# Designing an antibody Fv against a Paenibacillaceae flagellar protein

The target is a flagellar protein from Paenibacillaceae, possibly just one domain of it.

Target sequence: MNYPMCQLCGQSTSPIKNGACETCIEEYDTIRNYIEQHPSANMMEISYATKISIKRINQFVDKGKFILVQKEE

Starting Fv: VH: DVQLVESGGGLVQPGGSRKLSCSASGFTISDYTMHWVRQAPEKGLEWVAYIYSFGSSTYYADTVKGRFTISRDDPKNTLFLQMTSLRSEDTAMYYCVRENFIDFAFVMEFWGQGTTLTVSS VL: DIVMTQATSSVPVTPGESVSISCRSSKSLLNNLGNTALYWFLQRPGQSPQLLIYRASDRLSGVPDRFSGSGSGTAFTLTISRLEAEDVGVYYCMQGLQSPKTFGAGTKLELK

Modelled complex:
């Protein structure tokens, strides 16, 4: 069965929930939730806290969709 | 089609308790981050709480922390706001809100019609 | 908490004119990738809030192109060209950068 394209990874190989495949949306939402609670977190801090690899986070960042806030000081 | 219907408002005395409900249809509630947002007559919109999709993490505005609890009953496809130690400042229209994921953004797109809570002696 | 300020509480309007509504944030809403967590809502009389604009300038599907969002950092503008009578109501800006989400106090458009 062909599924709609996942907005996050671009694959059409899995069922879509909330615009993305379950794995992608769960990871993305985990990262978003962490950033909203820790708005000054850098890539290394996000990766450590979420257990999501820097490579994977970069895939989401390369689409220009993360809102990261640089800490003042 | 997405529909959110709030209920459970009404008149409550200060110090009292009330549980608001939001019945969802057209989607599975546990797949989405859900919010409560309120609007008092002399105030604009105030975010109250949200419950994170995938899991049970919850977050509250400081004005309600410790008094309000957001929860959901997935079999009933229903969101709740349990309120205790109510104050006159909690008098408002309460909206149930579902996020949508659009173009890599989570947006507060779907709103119910609201239910009015009045806290008065 | 990020404070969202809409300095103008009410603007009398006439259908056909262009109107701008301002919003300021106490902290930059711009991330290091240039994305801005700024939202605009319209609440028409007797209705729930309706999302119009996300990411400061992106129109939600179904929102007429006479609604245009602009700005970055801490200063934002919603512009309504060729205003229609149905555009009256209260306009709220909101930040989604960090918890708690916060709204401006609203700017009411009302017919002269």

The site centres on a helical stretch running through I25, Y28, D29, R32, N33 and E36, with loop residues Q7, L8, K17 and N18 alongside. Binder residues are marked HC (heavy chain) or LC (light chain), and unmarked residues are the target's. Numbering is sequential along each chain.

All structures and binding effects described here are computed, not measured. Each variant is compared with the parent sequence, the best design up to that point.

## Variant 1: LC N32I and LC G96S

With LC N32I and LC G96S, predicted binding is stronger. In CDR-L1, LC N32 makes a backbone hydrogen bond with L68, whereas the isoleucine lies against I35, N42 and I46, a largely nonpolar patch suited to its branched side chain. In CDR-L3, LC S96 adds a hydrogen bond to E36, which glycine only grazes. Either edit could be responsible, and both enter the parent sequence.

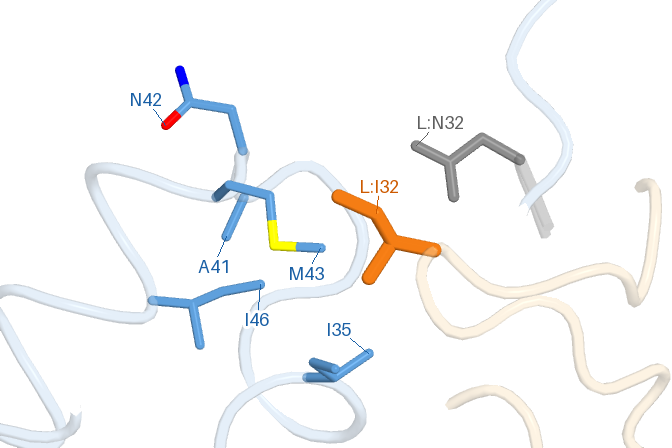
LC N32I near I35, M43 and I46, with the old binder overlaid on the new pose, the old side chain gray, the new one orange and target residues blue. Each close-up shows one of several predicted models, with close polar atoms joined by dashes; the discussion ignores those that don't recur across predictions.

## Variant 2: HC F54Y, HC F104L and LC N31V

Combining HC F54Y, HC F104L and LC N31V is predicted to be neutral. HC Y54 rests on E26 and D29 just as phenylalanine does. In CDR-H3, HC L104 keeps L8 and the backbone hydrogen bond to Y28 but gives up packing on Q7 and Y28. LC V31 gains a backbone hydrogen bond with I67, so gains and losses may cancel. The parent sequence stays.

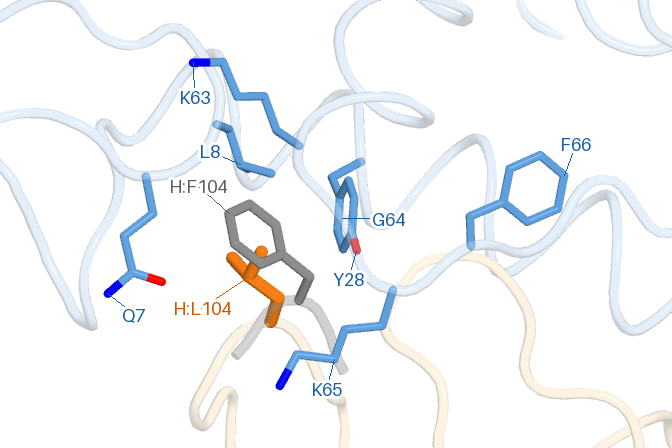
HC F104L with Q7, L8 and Y28.

## Variant 3: HC F101Y, HC F106H and LC N31D

The variant carrying HC F101Y, HC F106H and LC N31D is predicted to bind far worse. In the parent sequence, HC F101 and HC F106 both press on I25 and Y28, while LC N31 skims I35. The variant cannot be placed reliably, so its contacts are unknown. Making both CDR-H3 rings more polar may disrupt their shared packing, but no single edit can be blamed.

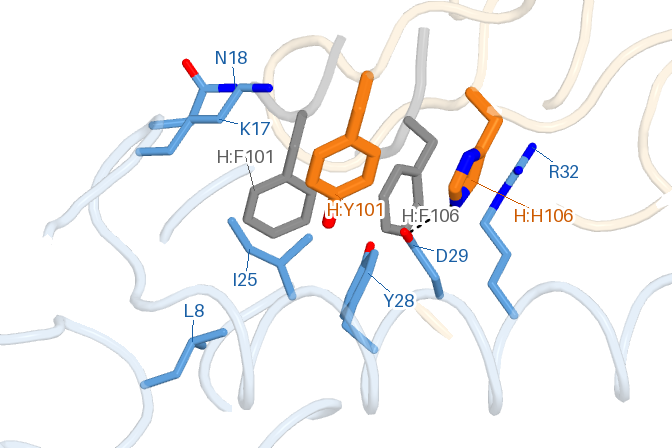
HC F101Y and HC F106H with I25, Y28, D29 and R32.

## Variant 4: HC F106G, LC G34L and LC L97I

Predicted binding weakens with HC F106G, LC G34L and LC L97I. Glycine leaves nothing of the HC F106 ring's contacts with I25, Y28, D29 and R32. LC 34 has no lasting contact before or after, and LC 97 stays at the fringe of I35 and E36. The missing ring is the likeliest cause.

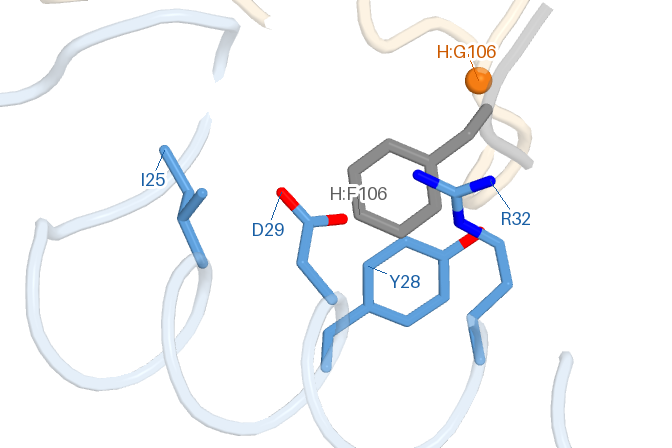
HC F106G with I25, Y28, D29 and R32.

## Variant 5: HC F104Y

HC F104Y alone is predicted to be harmless. Tyrosine keeps the contacts with L8 and Y28, hydrogen-bonds to the Q7 backbone and reaches K63, G64 and I67. These additions bring no computed advantage, and the parent sequence keeps phenylalanine.

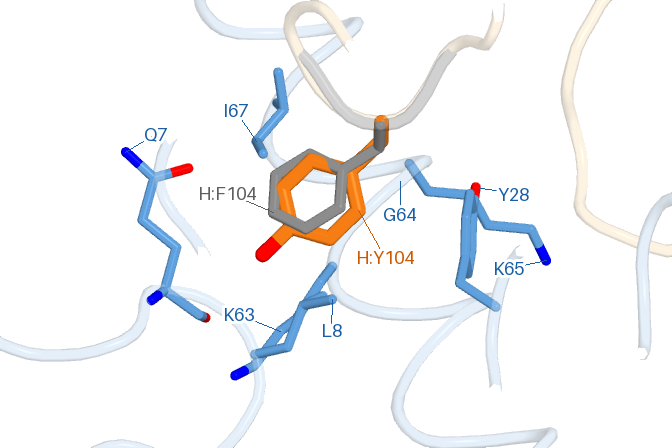
HC F104Y with Q7, L8, Y28, K63 and I67.

## Variant 6: HC E99A and LC L30F

Together, HC E99A and LC L30F are predicted to be deleterious. Alanine removes the CDR-H3 salt bridge to R32, while neither residue at LC 30 holds a contact with the target. The bridge probably outweighs any repulsion between HC E99 and nearby D29, though an indirect effect of LC L30F is possible.

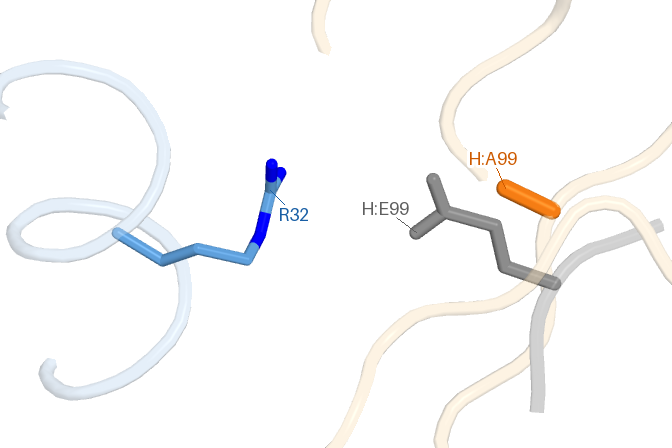
HC E99A with R32.

## Variant 7: HC S53K

HC S53K is predicted to be beneficial. In CDR-H2, a serine hydrogen bond to D29 becomes a lysine salt bridge. This side of the helix also carries E22 and E26, so a long, positive side chain plausibly suits the whole acidic patch. The gain belongs to this one edit, which joins the parent sequence.

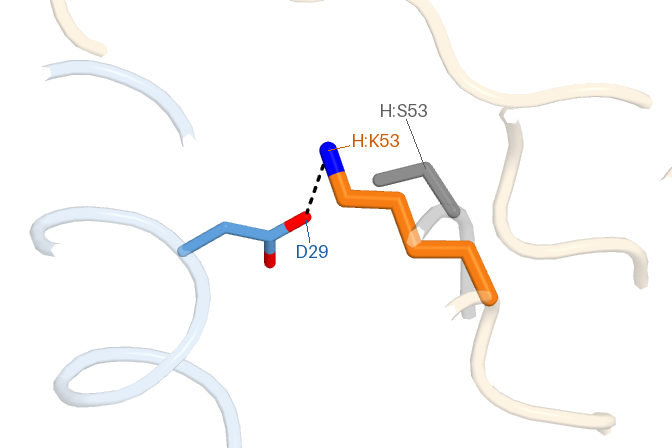
HC S53K with D29.

## Variant 8: HC Y32H, HC F54K and HC D103N

HC Y32H, HC F54K and HC D103N leave predicted binding about the same. The faint contact of HC Y32 with K17 disappears, HC K54 only brushes E26 where the ring covers E26 and D29, and HC N103 loses the salt bridge to K71. These contacts appear dispensable, but the edits are not kept.

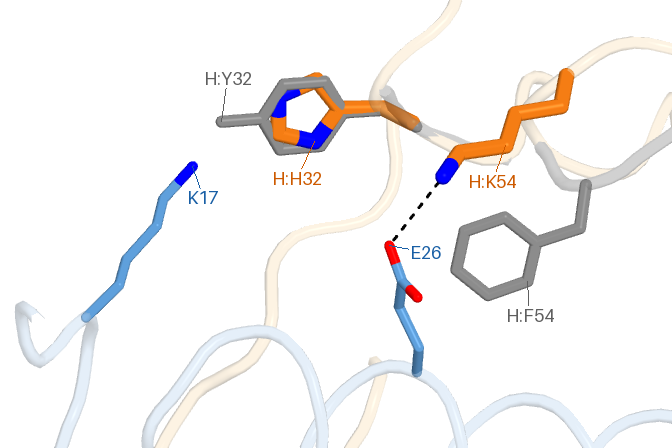
HC F54K and HC Y32H with K17 and E26, the old binder overlaid on the new pose.

## Variant 9: HC Y32H

On its own, HC Y32H is predicted to be neutral. This CDR-H1 tyrosine hardly reaches K17 and histidine makes no stable contact, so there seems little to lose. The parent sequence is unchanged.

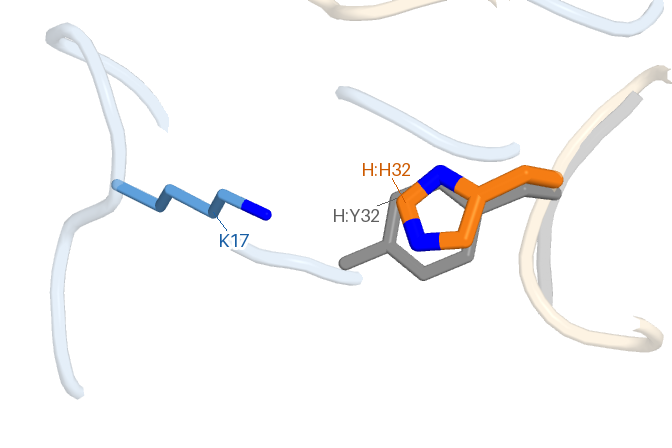
HC Y32H with K17.

## Variant 10: HC E99Q and LC S99R

With HC E99Q and LC S99R, the Fv is predicted to bind worse. Glutamine resembles glutamate in shape but cannot form the salt bridge to R32. LC R99 keeps the backbone hydrogen bond with E36, adds a salt bridge to it and hydrogen-bonds to N33 and Q37, yet the pair still falls short. Alongside variant 6, this suggests that the charge at HC 99 matters, although neither variant isolates it.

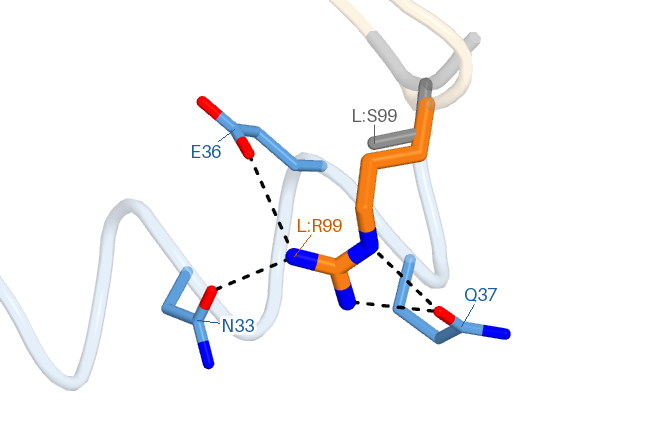
LC S99R with N33, E36 and Q37.

## Variant 11: HC F54K and HC N100E

Predicted binding holds steady with HC F54K and HC N100E. Lysine again gives up the ring's packing on E26 and D29. HC E100 forms a salt bridge with K17 where asparagine has no regular partner, but the bridge from HC D103 to K71 is lost. The exchange seems even, and neither edit is adopted.

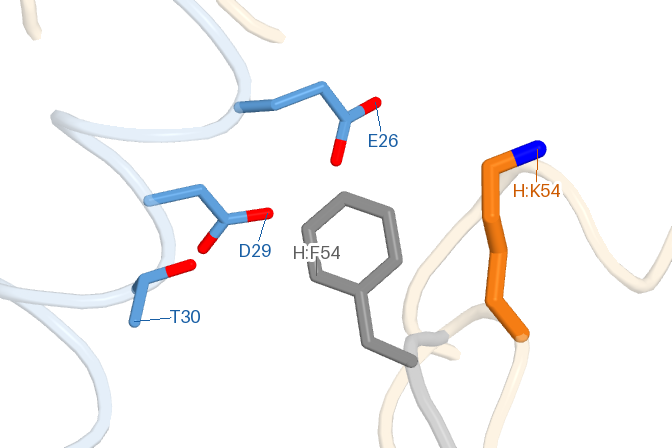
HC F54K with E26, D29 and T30.

## Variant 12: HC S57Y, LC L33V and LC N35I

The combination of HC S57Y, LC L33V and LC N35I is predicted to be harmful. LC L33 lies across Y28, I31, R32 and I35, but the shorter valine reaches only I35. LC I35 cannot make the asparagine's hydrogen bond to Y28, and HC Y57 loses a marginal contact with N33. The pose shifts, plausibly because CDR-L1 loses its hold on the helix.

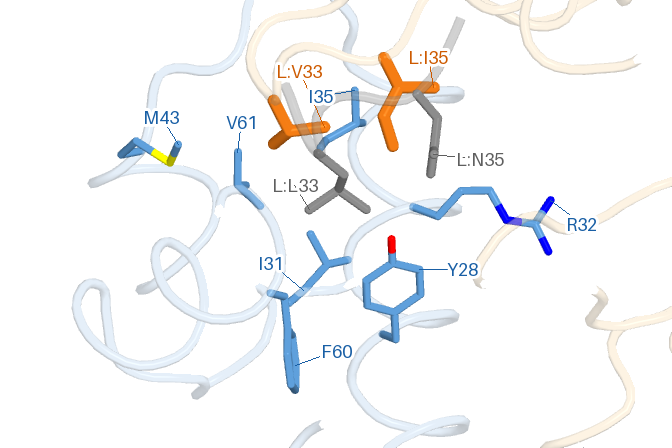
LC L33V and LC N35I with Y28, I31, R32 and I35.

## Variant 13: HC Y52S, HC F106W and LC S96G

Predicted binding is essentially unchanged by HC Y52S, HC F106W and LC S96G. HC S52 gives up the tyrosine's packing on D29 and N33 and its hydrogen bonds to the D29 and T30 backbone. HC W106 still covers Y28, D29 and R32 and adds a hydrogen bond to D29, perhaps compensating. LC 96 only grazes E36 here as either residue. The parent sequence stays.

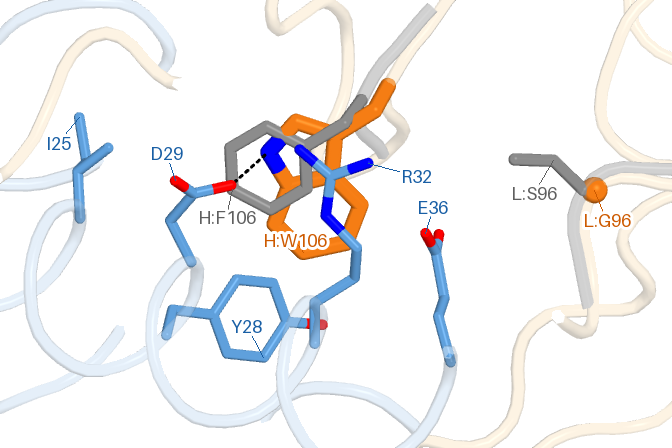
HC F106W and LC S96G with Y28, D29, R32 and E36.

## Variant 14: HC Y52N, HC F106W and LC L33F

HC Y52N, HC F106W and LC L33F are predicted to be harmless as a set. HC N52 loses the tyrosine's contacts, and HC W106 behaves as before. LC F33 keeps Y28, I31 and R32 and trades I35 for F60 and V61, suggesting room for a large hydrophobic residue. The hydrogen bond from LC N35 to Y28 is absent here and in variant 13, which points to valine as the likelier problem in variant 12. Nothing is carried forward.

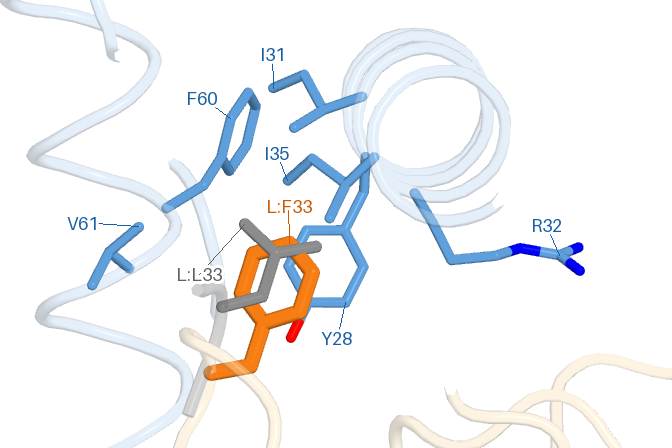
LC L33F with Y28, I31, R32, F60 and V61.

## Variant 15: HC Y50D and HC F101Y

The Fv is predicted to bind about equally well with HC Y50D and HC F101Y. HC D50 loses the tyrosine's hydrogen bonds to N33 and Q37. HC Y101 stays on N18 and I25 and exchanges Y28 for K17. Its tolerance here suggests that variant 3 owes more to HC F106H or LC N31D. The parent sequence stands.

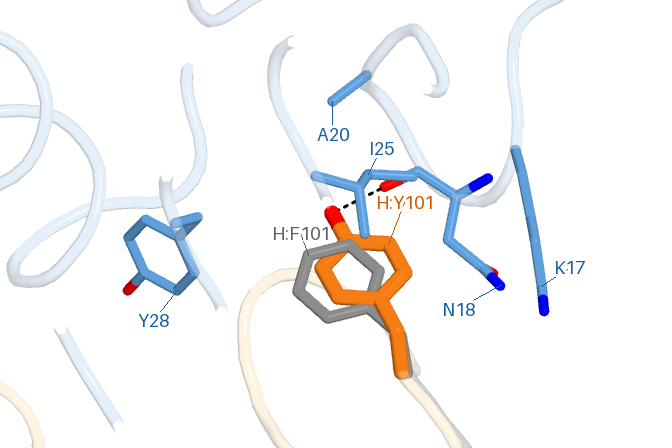
HC F101Y with K17, N18, I25 and Y28.

## Variant 16: HC Y52S, HC D103N and LC L97F

HC Y52S, HC D103N and LC L97F make predicted binding stronger. HC S52 sheds the tyrosine's contacts, HC N103 drops the K71 salt bridge, and HC K53 parts from D29. LC F97 settles on P39, a good partner for an aromatic ring, where leucine only skims I35 and E36. Elsewhere, HC F104 gains K63, LC L33 gains F60 and LC R55 gains I67.

Both HC edits appear earlier in variants predicted to be neutral, making LC L97F a plausible source of the gain, but it is not tested alone. All three enter the parent sequence.

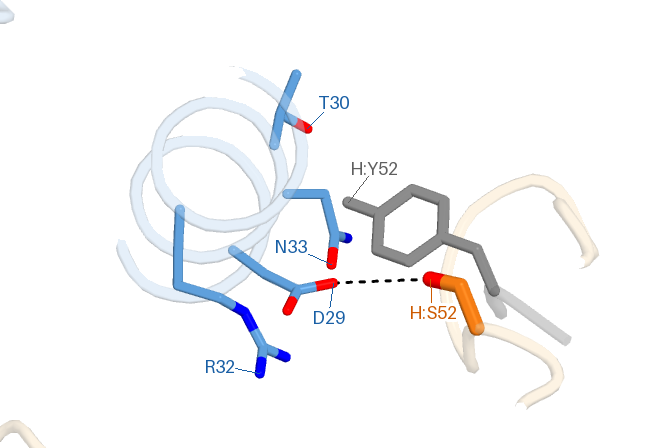
HC Y52S with D29, T30 and N33.

## Variant 17: HC Y50F

HC Y50F is predicted to be neutral. The ring still rests against N33, and only the hydroxyl's hydrogen bond goes. That bond appears to contribute little, in line with variant 15. Tyrosine stays.

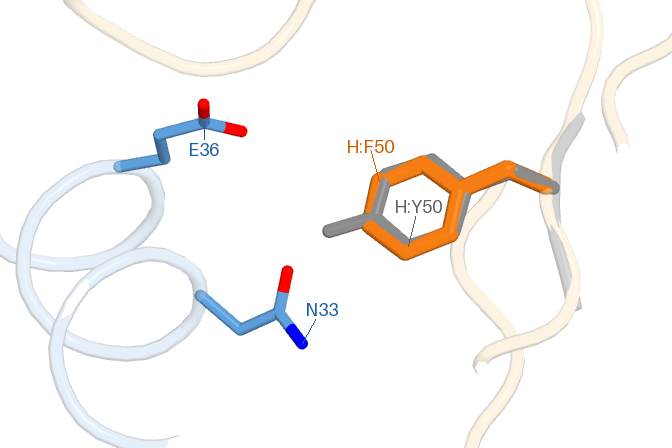
HC Y50F with N33 and E36.

## Variant 18: HC F54K and HC N100E

On the updated parent sequence, HC F54K and HC N100E make no real difference to predicted binding. HC F54 now covers E22, I25, E26 and D29, while lysine only brushes E22 and E26. HC E100 gains a hydrogen bond to N18. The contacts do not clearly explain why losing so much packing costs so little, and neither edit is kept.

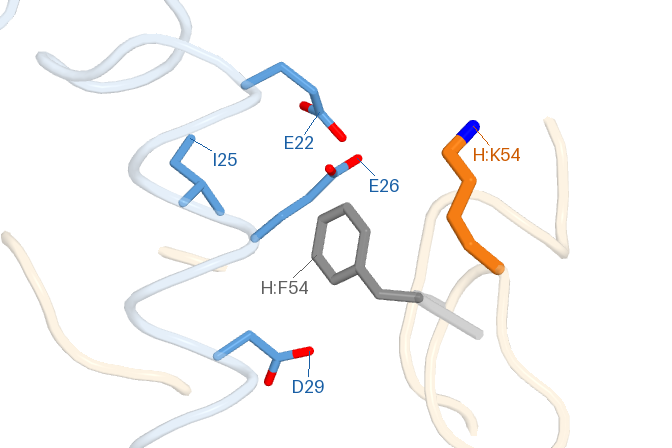
HC F54K with E22, I25, E26 and D29.

## The final design

The best design is variant 16, carrying HC Y52S, HC S53K, HC D103N, LC N32I, LC G96S and LC L97F. It is predicted to bind far better than the starting Fv, with moderate confidence in the modelled interface.

Final Fv: VH: DVQLVESGGGLVQPGGSRKLSCSASGFTISDYTMHWVRQAPEKGLEWVAYISKFGSSTYYADTVKGRFTISRDDPKNTLFLQMTSLRSEDTAMYYCVRENFINFAFVMEFWGQGTTLTVSS VL: DIVMTQATSSVPVTPGESVSISCRSSKSLLNILGNTALYWFLQRPGQSPQLLIYRASDRLSGVPDRFSGSGSGTAFTLTISRLEAEDVGVYYCMQSFQSPKTFGAGTKLELK

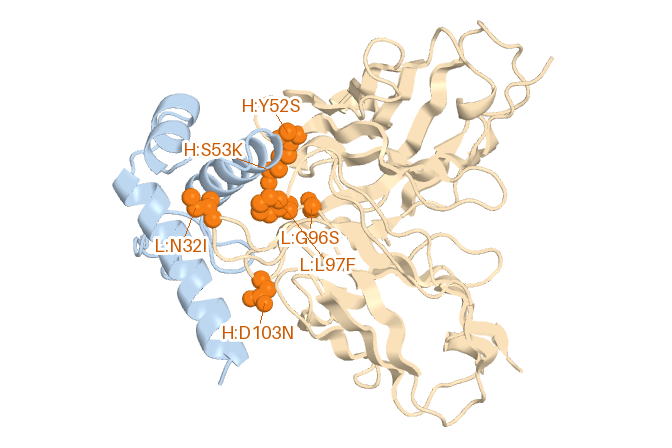
The final complex, with the target pale blue, the binder pale orange and side chains that differ from the start as orange spheres.

## What this target wants from a binder

The predictions favor large hydrophobic side chains around Y28 and its neighbours. CDR-H3 supplies phenylalanine or tryptophan at HC 106, phenylalanine or tyrosine at HC 101, and either of those or leucine at HC 104. The light chain adds leucine or phenylalanine at LC 33, isoleucine at LC 32 against I35, M43 and I46, and phenylalanine at LC 97 against P39. Most of these preferences are inferred from combined edits.

They also favor matched charges: glutamate at HC 99 opposite R32, and lysine at HC 53 facing the acidic patch, where its partner in the final model is E22. LC K101 and LC S96 engage E36. HC 32, 50, 52, 54 and 103 tolerate the substitutions tried.

The edits to avoid, each seen only alongside others, are those that neutralize HC E99, shorten LC L33 or replace HC F106 with glycine or histidine. LC N31D also remains suspect. Extra contacts alone do not ensure stronger predicted binding.